User: The site on this Rhodococcus phosphodiesterase is largely loops, with hydrophobic side chains and prolines lying among exposed backbone groups and arginines. How does a binder cover the greasy parts while accommodating the polar ones?

The target: MPFRAASALRQARVFHPDGVMFRGEVRRVAPDGHGLPLQSGDVLARLSKGIGLPFGIPDIGGLAFRRFGRSPDEQDWDVLLAGSGKGIVGRMIPWPARSWGTAEFSTLMPLQYDGRSWWLRAVATESPTGAMNLENARDALFSNRMEFRIDQACGADDFVPLAYLRPTGPSGISDAQVGFDPVRNSHPQVRPAPEWLRAVRQSAYRNSREGRPTDALPRPAPPRPF

The starting 80-residue minibinder: MSLFDFLEEHGFFYFDPEAIKFFKEKYQEFLEKIESYDDISDEQEEELTEEFYEIYIEFLKKLDENYGLNLVEEFEKMKQ

A model of the two together, with the target as the first chain:
């Protein structure tokens, strides 16, 4: 096999990071009608290494789940969270962690719901010790020694508990068989708020122009909805 | 879904496309370097961790410069 072909196969693997699929339950703890409309129910979930570094090298983790609709009329809802920093600025920034227990996961951008901006994050309330790797995560998930608290925040307010996500067992589904898609599987009243990101970027460009000239970035084609 | 797919879906590329491009390219180079390794010692793992952190710090520097943030400082505090 030519060296070029082997290199191409390695590059393809860079964009398919491994994860652990599991069955679980989401249990809402926020009062009814308070905040985002995440209701209790069964989930299919995935815990992953977001950039896929091997060994015990710190990684930007990922946590995703699909909360299944309870009736034919209720749509499934996919929630995707990525390893993030802390606080009002940090929640927008992909951020590596050394262990599952120190990771924080967020939407990295706000969600629009009921006329307000909301954020989601998850933190482990039970997790394995040691490096952030899939082997210790799989062991903990499949032995019910891992749990996540899902928090919500309105605008710049502090995060408060919304729900708990707890595994109930192996899914029987391989990592390659399921794609989470927050655009297709979204709560009908909850949308990503990309306009907030545009406003932050416009403020940064305005400051740069006032202080020094900068190259103008070409305006991209209109994005697909998030 | 990869992290980079996630960032594209959530519009982070519109936030700072050049910083994300830099990080993706450097991450790809780093992964290609180490993907063929089998067993590594704890010392090698720490050396590779510091190399990854250098890449990540360069990414944060671009964000700090572009948006007037202190992300590098916050990251160094977290490492302690």
């Amino acid at each position: 096999m030519p060296f070029r072909a082997a290199s191409a196969l390695r590059q393809a693997r860079v964009f398919h990071p491994d994860g652990v699929m599991f069955r679980g339950e989401v249990r809402r703890v926020a009062p009814d009608g308070h905040g985002l409309p995440l209701q209790s129910g069964d989930v299919l979930a995935r815990l992953s290494k977001g950039i896929g570094l091997p060994f015990g090298i710190p990684d930007i983790g990922g946590l995703a789940f699909r909360r299944f609709g309870r009736s034919p009329d209720e749509q499934d809802w996919d929630v995707l969270l990525a390893g993030s920093g802390k606080g009002i600025v940090g929640r927008m920034i992909p951020w590596p962690a050394r262990s599952w227990g120190t990771a924080e996961f967020s939407t990295l951008m706000p969600l629009q719901y009921d006329g307000r901006s909301w954020w989601l994050r998850a933190v482990a309330t039970e997790s394995p010790t040691g490096a952030m790797n899939l082997e210790n995560a799989r062991d903990a998930l499949f032995s019910n020694r891992m749990e996540f608290r899902i928090d919500q925040a309105c605008g710049a307010d502090d995060f408060v508990p919304l729900a708990y996500l707890r595994p109930t067992g192996p899914s029987g589904i391989s990592d390659a068989q399921v794609g989470f898609d927050p655009v297709r599987n979204s709560h009908p009243q909850v949308r990503p708020a990309p306009e907030w990101l545009r406003a932050v970027r416009q403020s940064a460009y305005r400051n740069s122009r006032e202080g020094r000239p900068t190259d103008a970035l070409p305006r991209p084609a209109p994005p697909r909805p998030f | 879904m990869s992290l980079f797919d996630f960032l594209e879906e959530h519009g982070f590329f519109y936030f700072d496309p050049e910083a994300i491009k830099f990080f993706k390219e450097k991450y790809q180079e780093f992964l290609e370097k180490i993907e063929s390794y089998d067993d590594i010692s704890d010392e090698q793992e720490e050396e590779l961790t510091e190399e990854f952190y250098e890449i990540y710090i360069e990414f944060l520097k671009k964000l700090d410069e572009n948006y007037g943030l202190n992300l590098v400082e916050e990251f160094e505090k977290m490492k302690q």

Model: All structures and changes in binding here are predictions, not measurements. The binder starts with its first three helices around the target loop from Gly50 to Pro58, while its third and fourth meet the target stretch from Ile93 to Pro96. Each variant is made from, and compared with, the best design so far, called the baseline.

User: Does a variant with glycine in place of Leu7, aspartate in place of Glu9 and leucine in place of Phe52 outperform the baseline?

Model: No, it is predicted to underperform, and is dropped. In the binder's first helix, Leu7 rests on target Pro94, a contact glycine loses; neither acid at position 9 has a steady partner. In the third helix, Phe52 reaches target Ile51, Leu53, Ile57 and Pro96, whereas leucine keeps only Leu53. Lost packing and glycine's flexibility could both matter, but their effects cannot be separated.

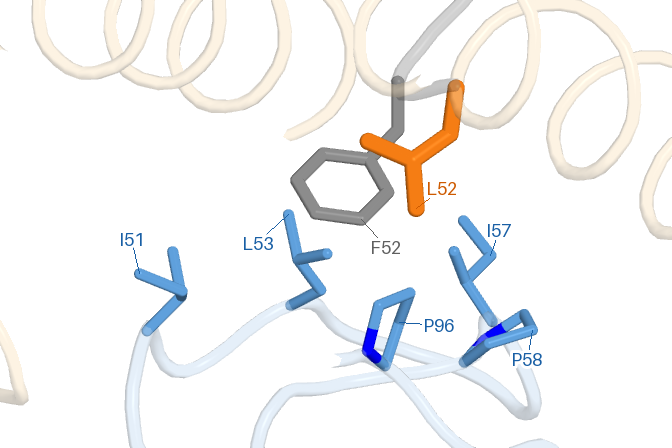
Leucine (new, orange) in place of Phe52 (old, gray), with target Ile51, Leu53, Ile57 and Pro96 in blue. Throughout, dashed lines are the polar contacts of just the one model drawn; a bond that most other predictions lack is treated as absent in the text.

User: Predict how isoleucine in place of Gln28 affects complex formation.

Model: It is predicted to leave complex formation about the same, so the baseline stays. Gln28, in the binder's second helix, only grazes target Gln11 and Phe15, and isoleucine finds no steady contact. Added hydrophobicity probably offers little without a surface to cover.

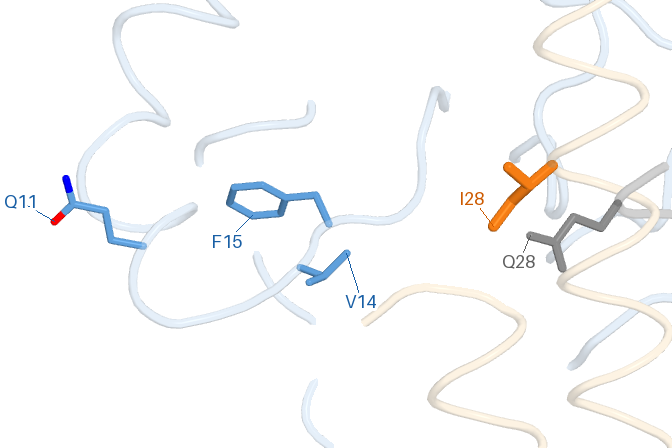
Isoleucine in place of Gln28, with target Gln11, Val14 and Phe15.

User: Say we put glutamate in place of Ser2. Gain, loss or no real change in binding?

Model: A predicted gain, and this becomes the baseline. Ser2, at the start of the binder's first helix, lies against target Phe15 and Pro17, while glutamate merely brushes target His16. The binder shifts, and its own Phe15 gains a backbone hydrogen bond to target Arg201, though other contacts disappear. Negative charge generally suits a helix's amino end, but these contacts do not clearly explain the gain.

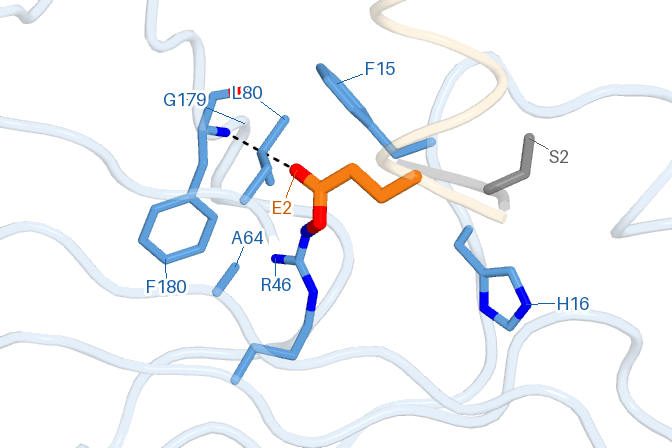
Glutamate in place of Ser2, with target Phe15, His16 and Arg46.

User: Does the variant with glutamine in place of Glu45 bind better than the baseline?

Model: No, they are predicted to perform alike, and glutamate stays. From the binder's third helix, both side chains hydrogen-bond to the backbone of target Gly56, although glutamine loses the accompanying packing. This suggests that the bond does not require a negative charge.

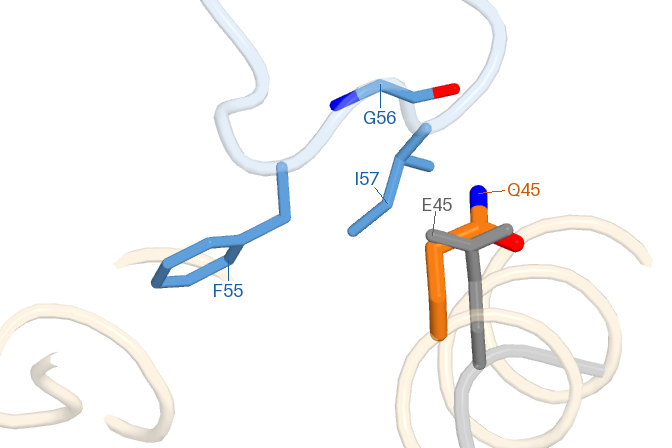
Glutamine in place of Glu45, with target Phe55, Gly56 and Ile57.

User: What happens to complex formation with methionine in place of His10, leucine in place of Phe15 and leucine in place of Phe52?

Model: It is predicted to be favoured, and all three mutations enter the baseline. Binder His10 has no steady partner beforehand, whereas methionine reaches from the first helix to target Met109 and Pro192, a reasonable match for a flexible, nonpolar chain. Binder Leu15, in a loop, still touches target Arg201 but loses the hydrogen bond to it and the contact with target Leu197. Binder Leu52 only skims the patch that phenylalanine covers. Methionine is a plausible contributor, but the pose also shifts and no mutation is isolated.

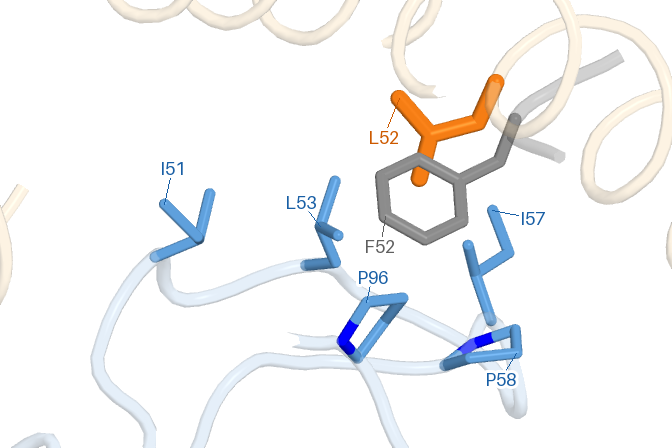
Leucine in place of Phe52, with target Ile51, Leu53, Ile57, Pro58 and Pro96.

User: Suppose glutamate goes in place of Pro17. Gain, loss or no real change?

Model: A predicted loss, so proline stays. Binder Pro17, in the second helix, lightly touches target Arg201. Glutamate forms no salt bridge with it, or any steady contact, and binder Tyr14 loses a backbone hydrogen bond to that arginine. Proline's rigidity may help position the preceding loop.

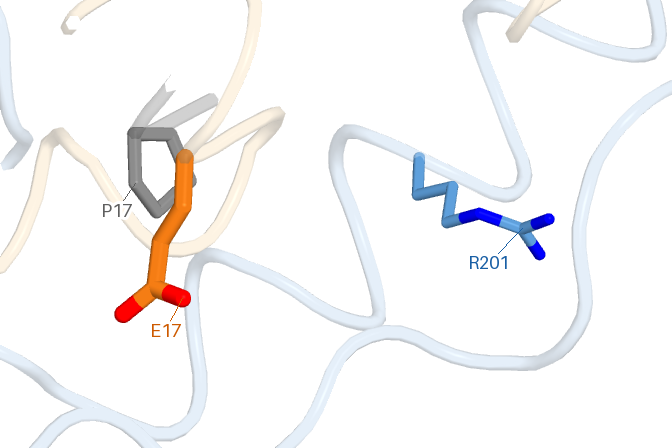
Glutamate in place of Pro17, with target Arg201.

User: Does asparagine in place of Phe30 improve on the baseline?

Model: No, it is predicted to underperform by a wide margin, and is discarded. Phe30, in the binder's second helix, lies against target Leu53 and Ile57, and asparagine holds neither. A small polar amide is probably a poor substitute for a ring covering two hydrophobic side chains.

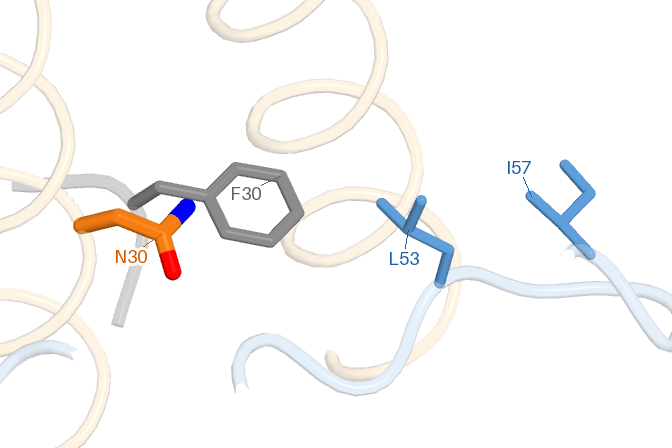
Asparagine in place of Phe30, with target Leu53 and Ile57.

User: Predict the effect of lysine in place of Phe6, lysine in place of Glu45 and methionine in place of Leu48.

Model: Complex formation is predicted to be strongly disfavoured, and the baseline stands. Beforehand, binder Phe6 meets target Leu80, binder Glu45 bonds to the backbone of target Gly56, and binder Leu48 meets target Ile57. The variant cannot be placed reliably, so its contacts are unknown. Lysine may suit neither a greasy patch nor a role accepting a hydrogen bond, but no single mutation can be blamed.

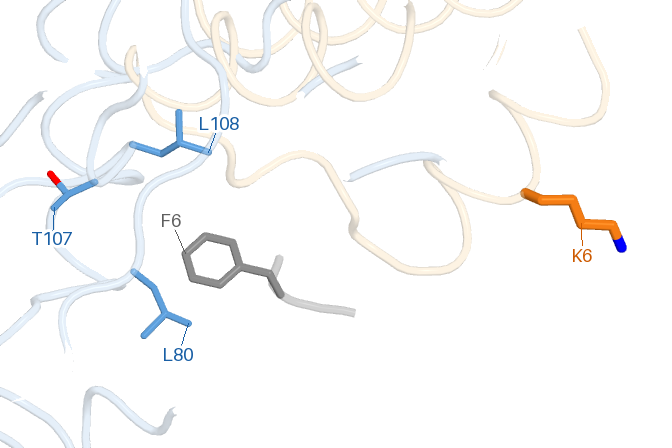
Lysine in place of Phe6, with the variant laid onto the baseline's pose beside target Leu80, Thr107 and Leu108.

User: Say we engineer leucine in place of Tyr67. Gain, loss or no real change?

Model: A predicted gain, making this the baseline. Tyr67, in the binder's third helix, only grazes target Arg201 and Ala204, while leucine settles against Arg201. Binder Tyr14 also gains contact with target Pro194, and binder Leu15 with target Leu197 and Val200. The smaller side chain may fit along arginine's hydrocarbon stem and let that binder loop sit closer.

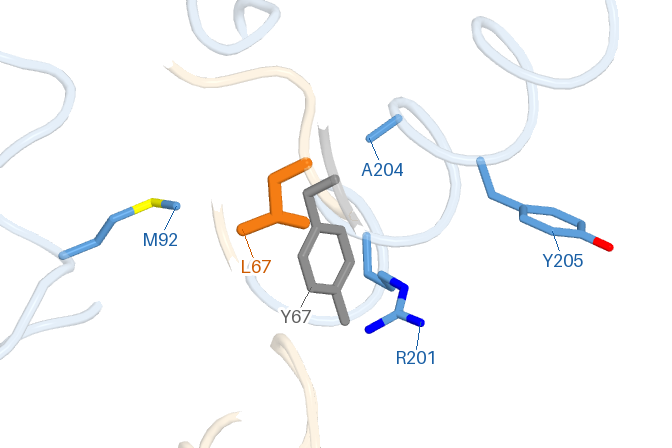
Leucine in place of Tyr67, with target Met92, Arg201, Ala204 and Tyr205.

User: Does a variant with arginine in place of Phe6, asparagine in place of Glu74 and lysine in place of Met78 outperform the baseline?

Model: No, its predicted binding is far worse, and none is kept. Binder Phe6 covers target Leu80 and Ala82, while arginine has no steady partner. In the fourth helix, position 74 trades a glancing touch on target Trp95 for contact with target Val89, and lysine loses methionine's hold on Trp95. Putting charges at two hydrophobic contacts is a likely cost, though the shares are unknown.

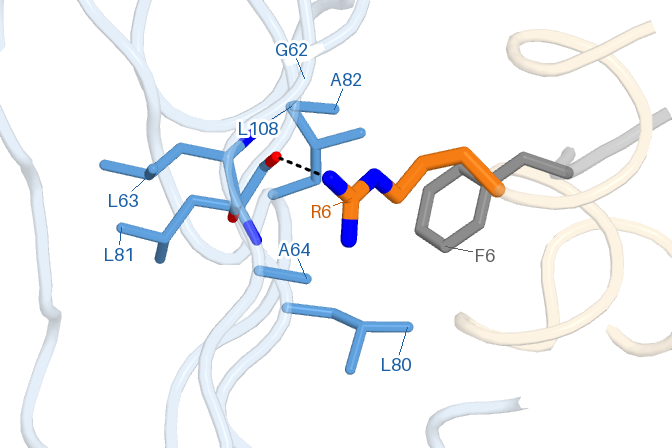
Arginine in place of Phe6, with target Leu80, Ala82 and Leu108.

User: How does valine in place of Ile40 affect complex formation?

Model: It is predicted to be disfavoured, so isoleucine remains. Both residues reach target Phe55 from a binder loop. Valine, one carbon smaller, may cover the ring less fully, but the retained contact leaves the cause uncertain.

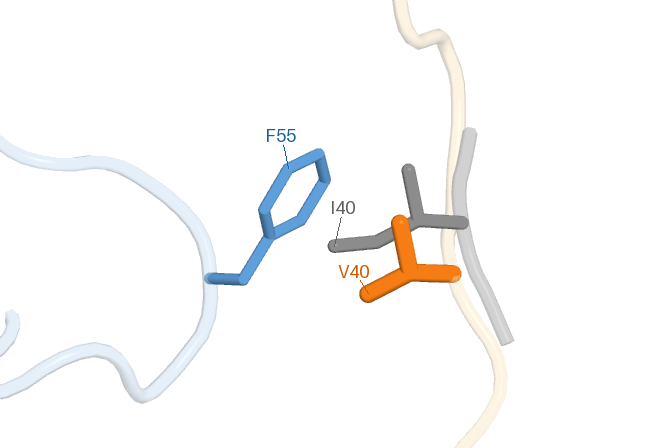
Valine in place of Ile40, with target Phe55.

User: Suppose we put asparagine in place of Glu2. Gain, loss or no real change?

Model: A predicted loss, and glutamate stays. In the present baseline, binder Glu2 makes a salt bridge with target Arg46 and a backbone-to-backbone hydrogen bond with target Gly50. Asparagine loses both and just brushes Gly50. Glutamate's advantage over both serine and asparagine suggests that its charge helps, although the salt bridge is absent when glutamate first enters the design.

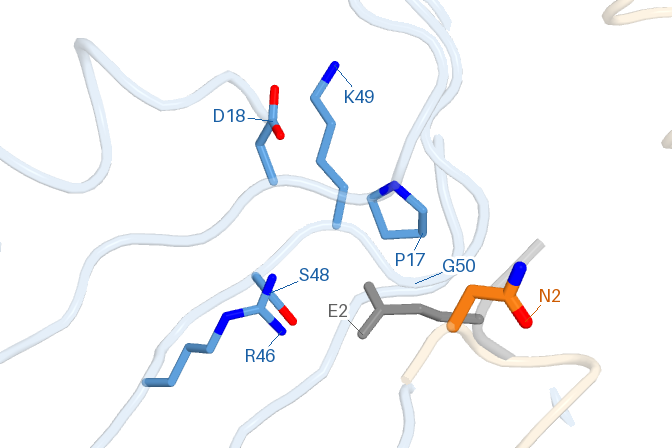
Asparagine in place of Glu2, with target Arg46, Ser48, Lys49 and Gly50.

User: Does the variant with tyrosine in place of Phe75 outperform the baseline?

Model: No, it is predicted to fall far short, and is set aside. Phe75, in the binder's fourth helix, sits against target Trp95 and Pro96; tyrosine keeps only Trp95. The pose shifts, and binder Glu2 loses its salt bridge and backbone bond. The added hydroxyl may be hard to fit or to bury against this nonpolar surface.

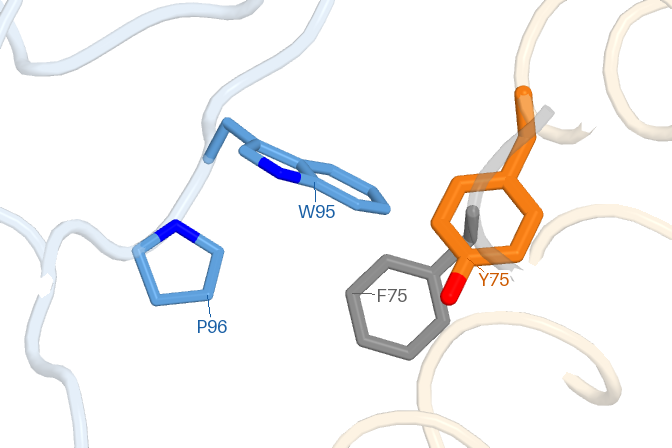
Tyrosine in place of Phe75, with target Trp95 and Pro96.

User: Predict the outcome of tyrosine in place of Met1, isoleucine in place of Met10 and glutamate in place of Leu67.

Model: Complex formation is predicted to be strongly disfavoured, leaving the baseline unchanged. At the binder's tip, tyrosine gives up methionine's contact with target Ile51 and only skims target Arg46. Binder Ile10 keeps target Met109 and adds Leu108, but loses Pro182 and Pro192. Binder Glu67 loses contact with target Arg201 despite their opposite charges. Any of these could contribute.

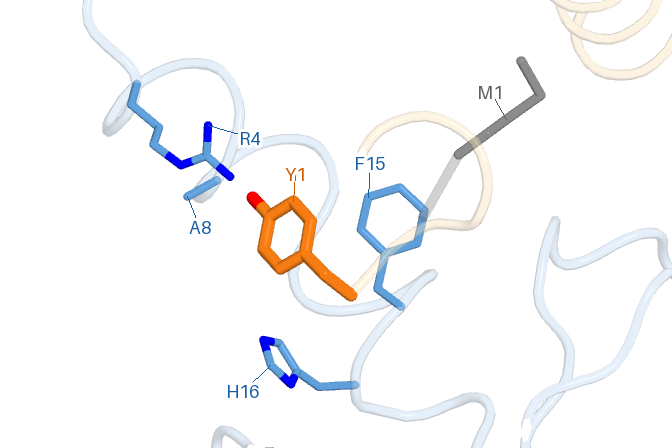
Tyrosine in place of Met1, with the old binder laid onto the new pose beside target Arg4, Ala8, Phe15 and His16.

User: Say lysine goes in place of Glu8. Gain, loss or no real change?

Model: A large predicted loss, so glutamate is retained. Neither residue touches the target steadily from this first-helix position, yet binder Glu2 loses its salt bridge, and both it and binder Leu3 lose backbone bonds to target Gly50. Reversing the charge might disturb the helix or longer-range electrostatics; direct contacts do not explain it.

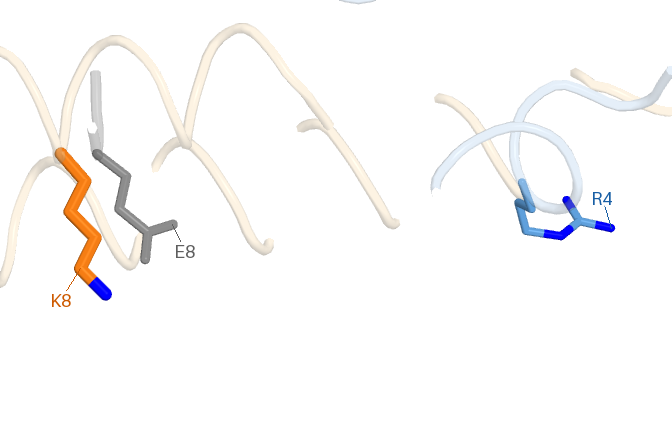
Lysine in place of Glu8, with target Arg4.

User: Which design comes out best overall?

Model: The one with glutamate in place of Ser2, methionine in place of His10, and leucine in place of each of Phe15, Phe52 and Tyr67. It is predicted to bind far better than the start, with a confidently modelled interface.

Its sequence: MELFDFLEEMGFFYLDPEAIKFFKEKYQEFLEKIESYDDISDEQEEELTEELYEIYIEFLKKLDENLGLNLVEEFEKMKQ

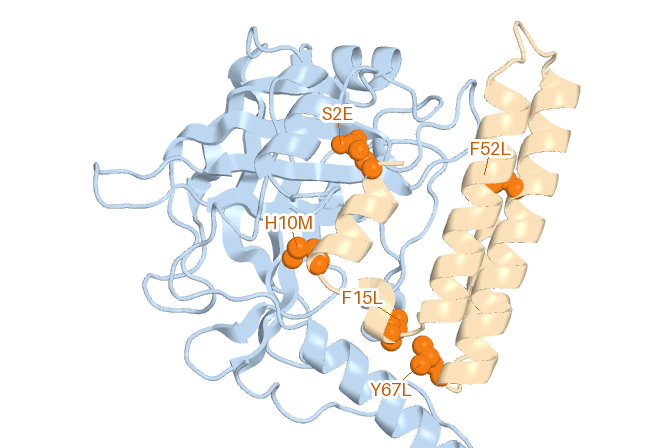
The final complex, with the target pale blue, the binder pale orange and side chains that differ from the start as orange spheres.

User: What does this target want from a binder?

Model: The predictions favour broad hydrophobic coverage. Binder Leu3, Phe30, Ile40 and Leu48 line the target loop from Ile51 to Ile57, while binder Tyr56, Phe75 and Met78 gather around target Trp95. Single mutations support phenylalanine at binder positions 30 and 75, isoleucine at 40, and leucine at 67 against target Arg201. Support for nonpolar residues at binder positions 6, 10 and 78 comes only from combined mutations.

Among polar contacts, they favour binder Glu2 near target Arg46, backbone pairing with target Gly50, and either glutamate or glutamine at binder position 45 for target Gly56. They also favour keeping binder Glu8 and Pro17, despite little direct contact. They argue against adding polar groups to the hydrophobic contacts, even one hydroxyl at position 75, and against assuming that an acid near an arginine will form a salt bridge.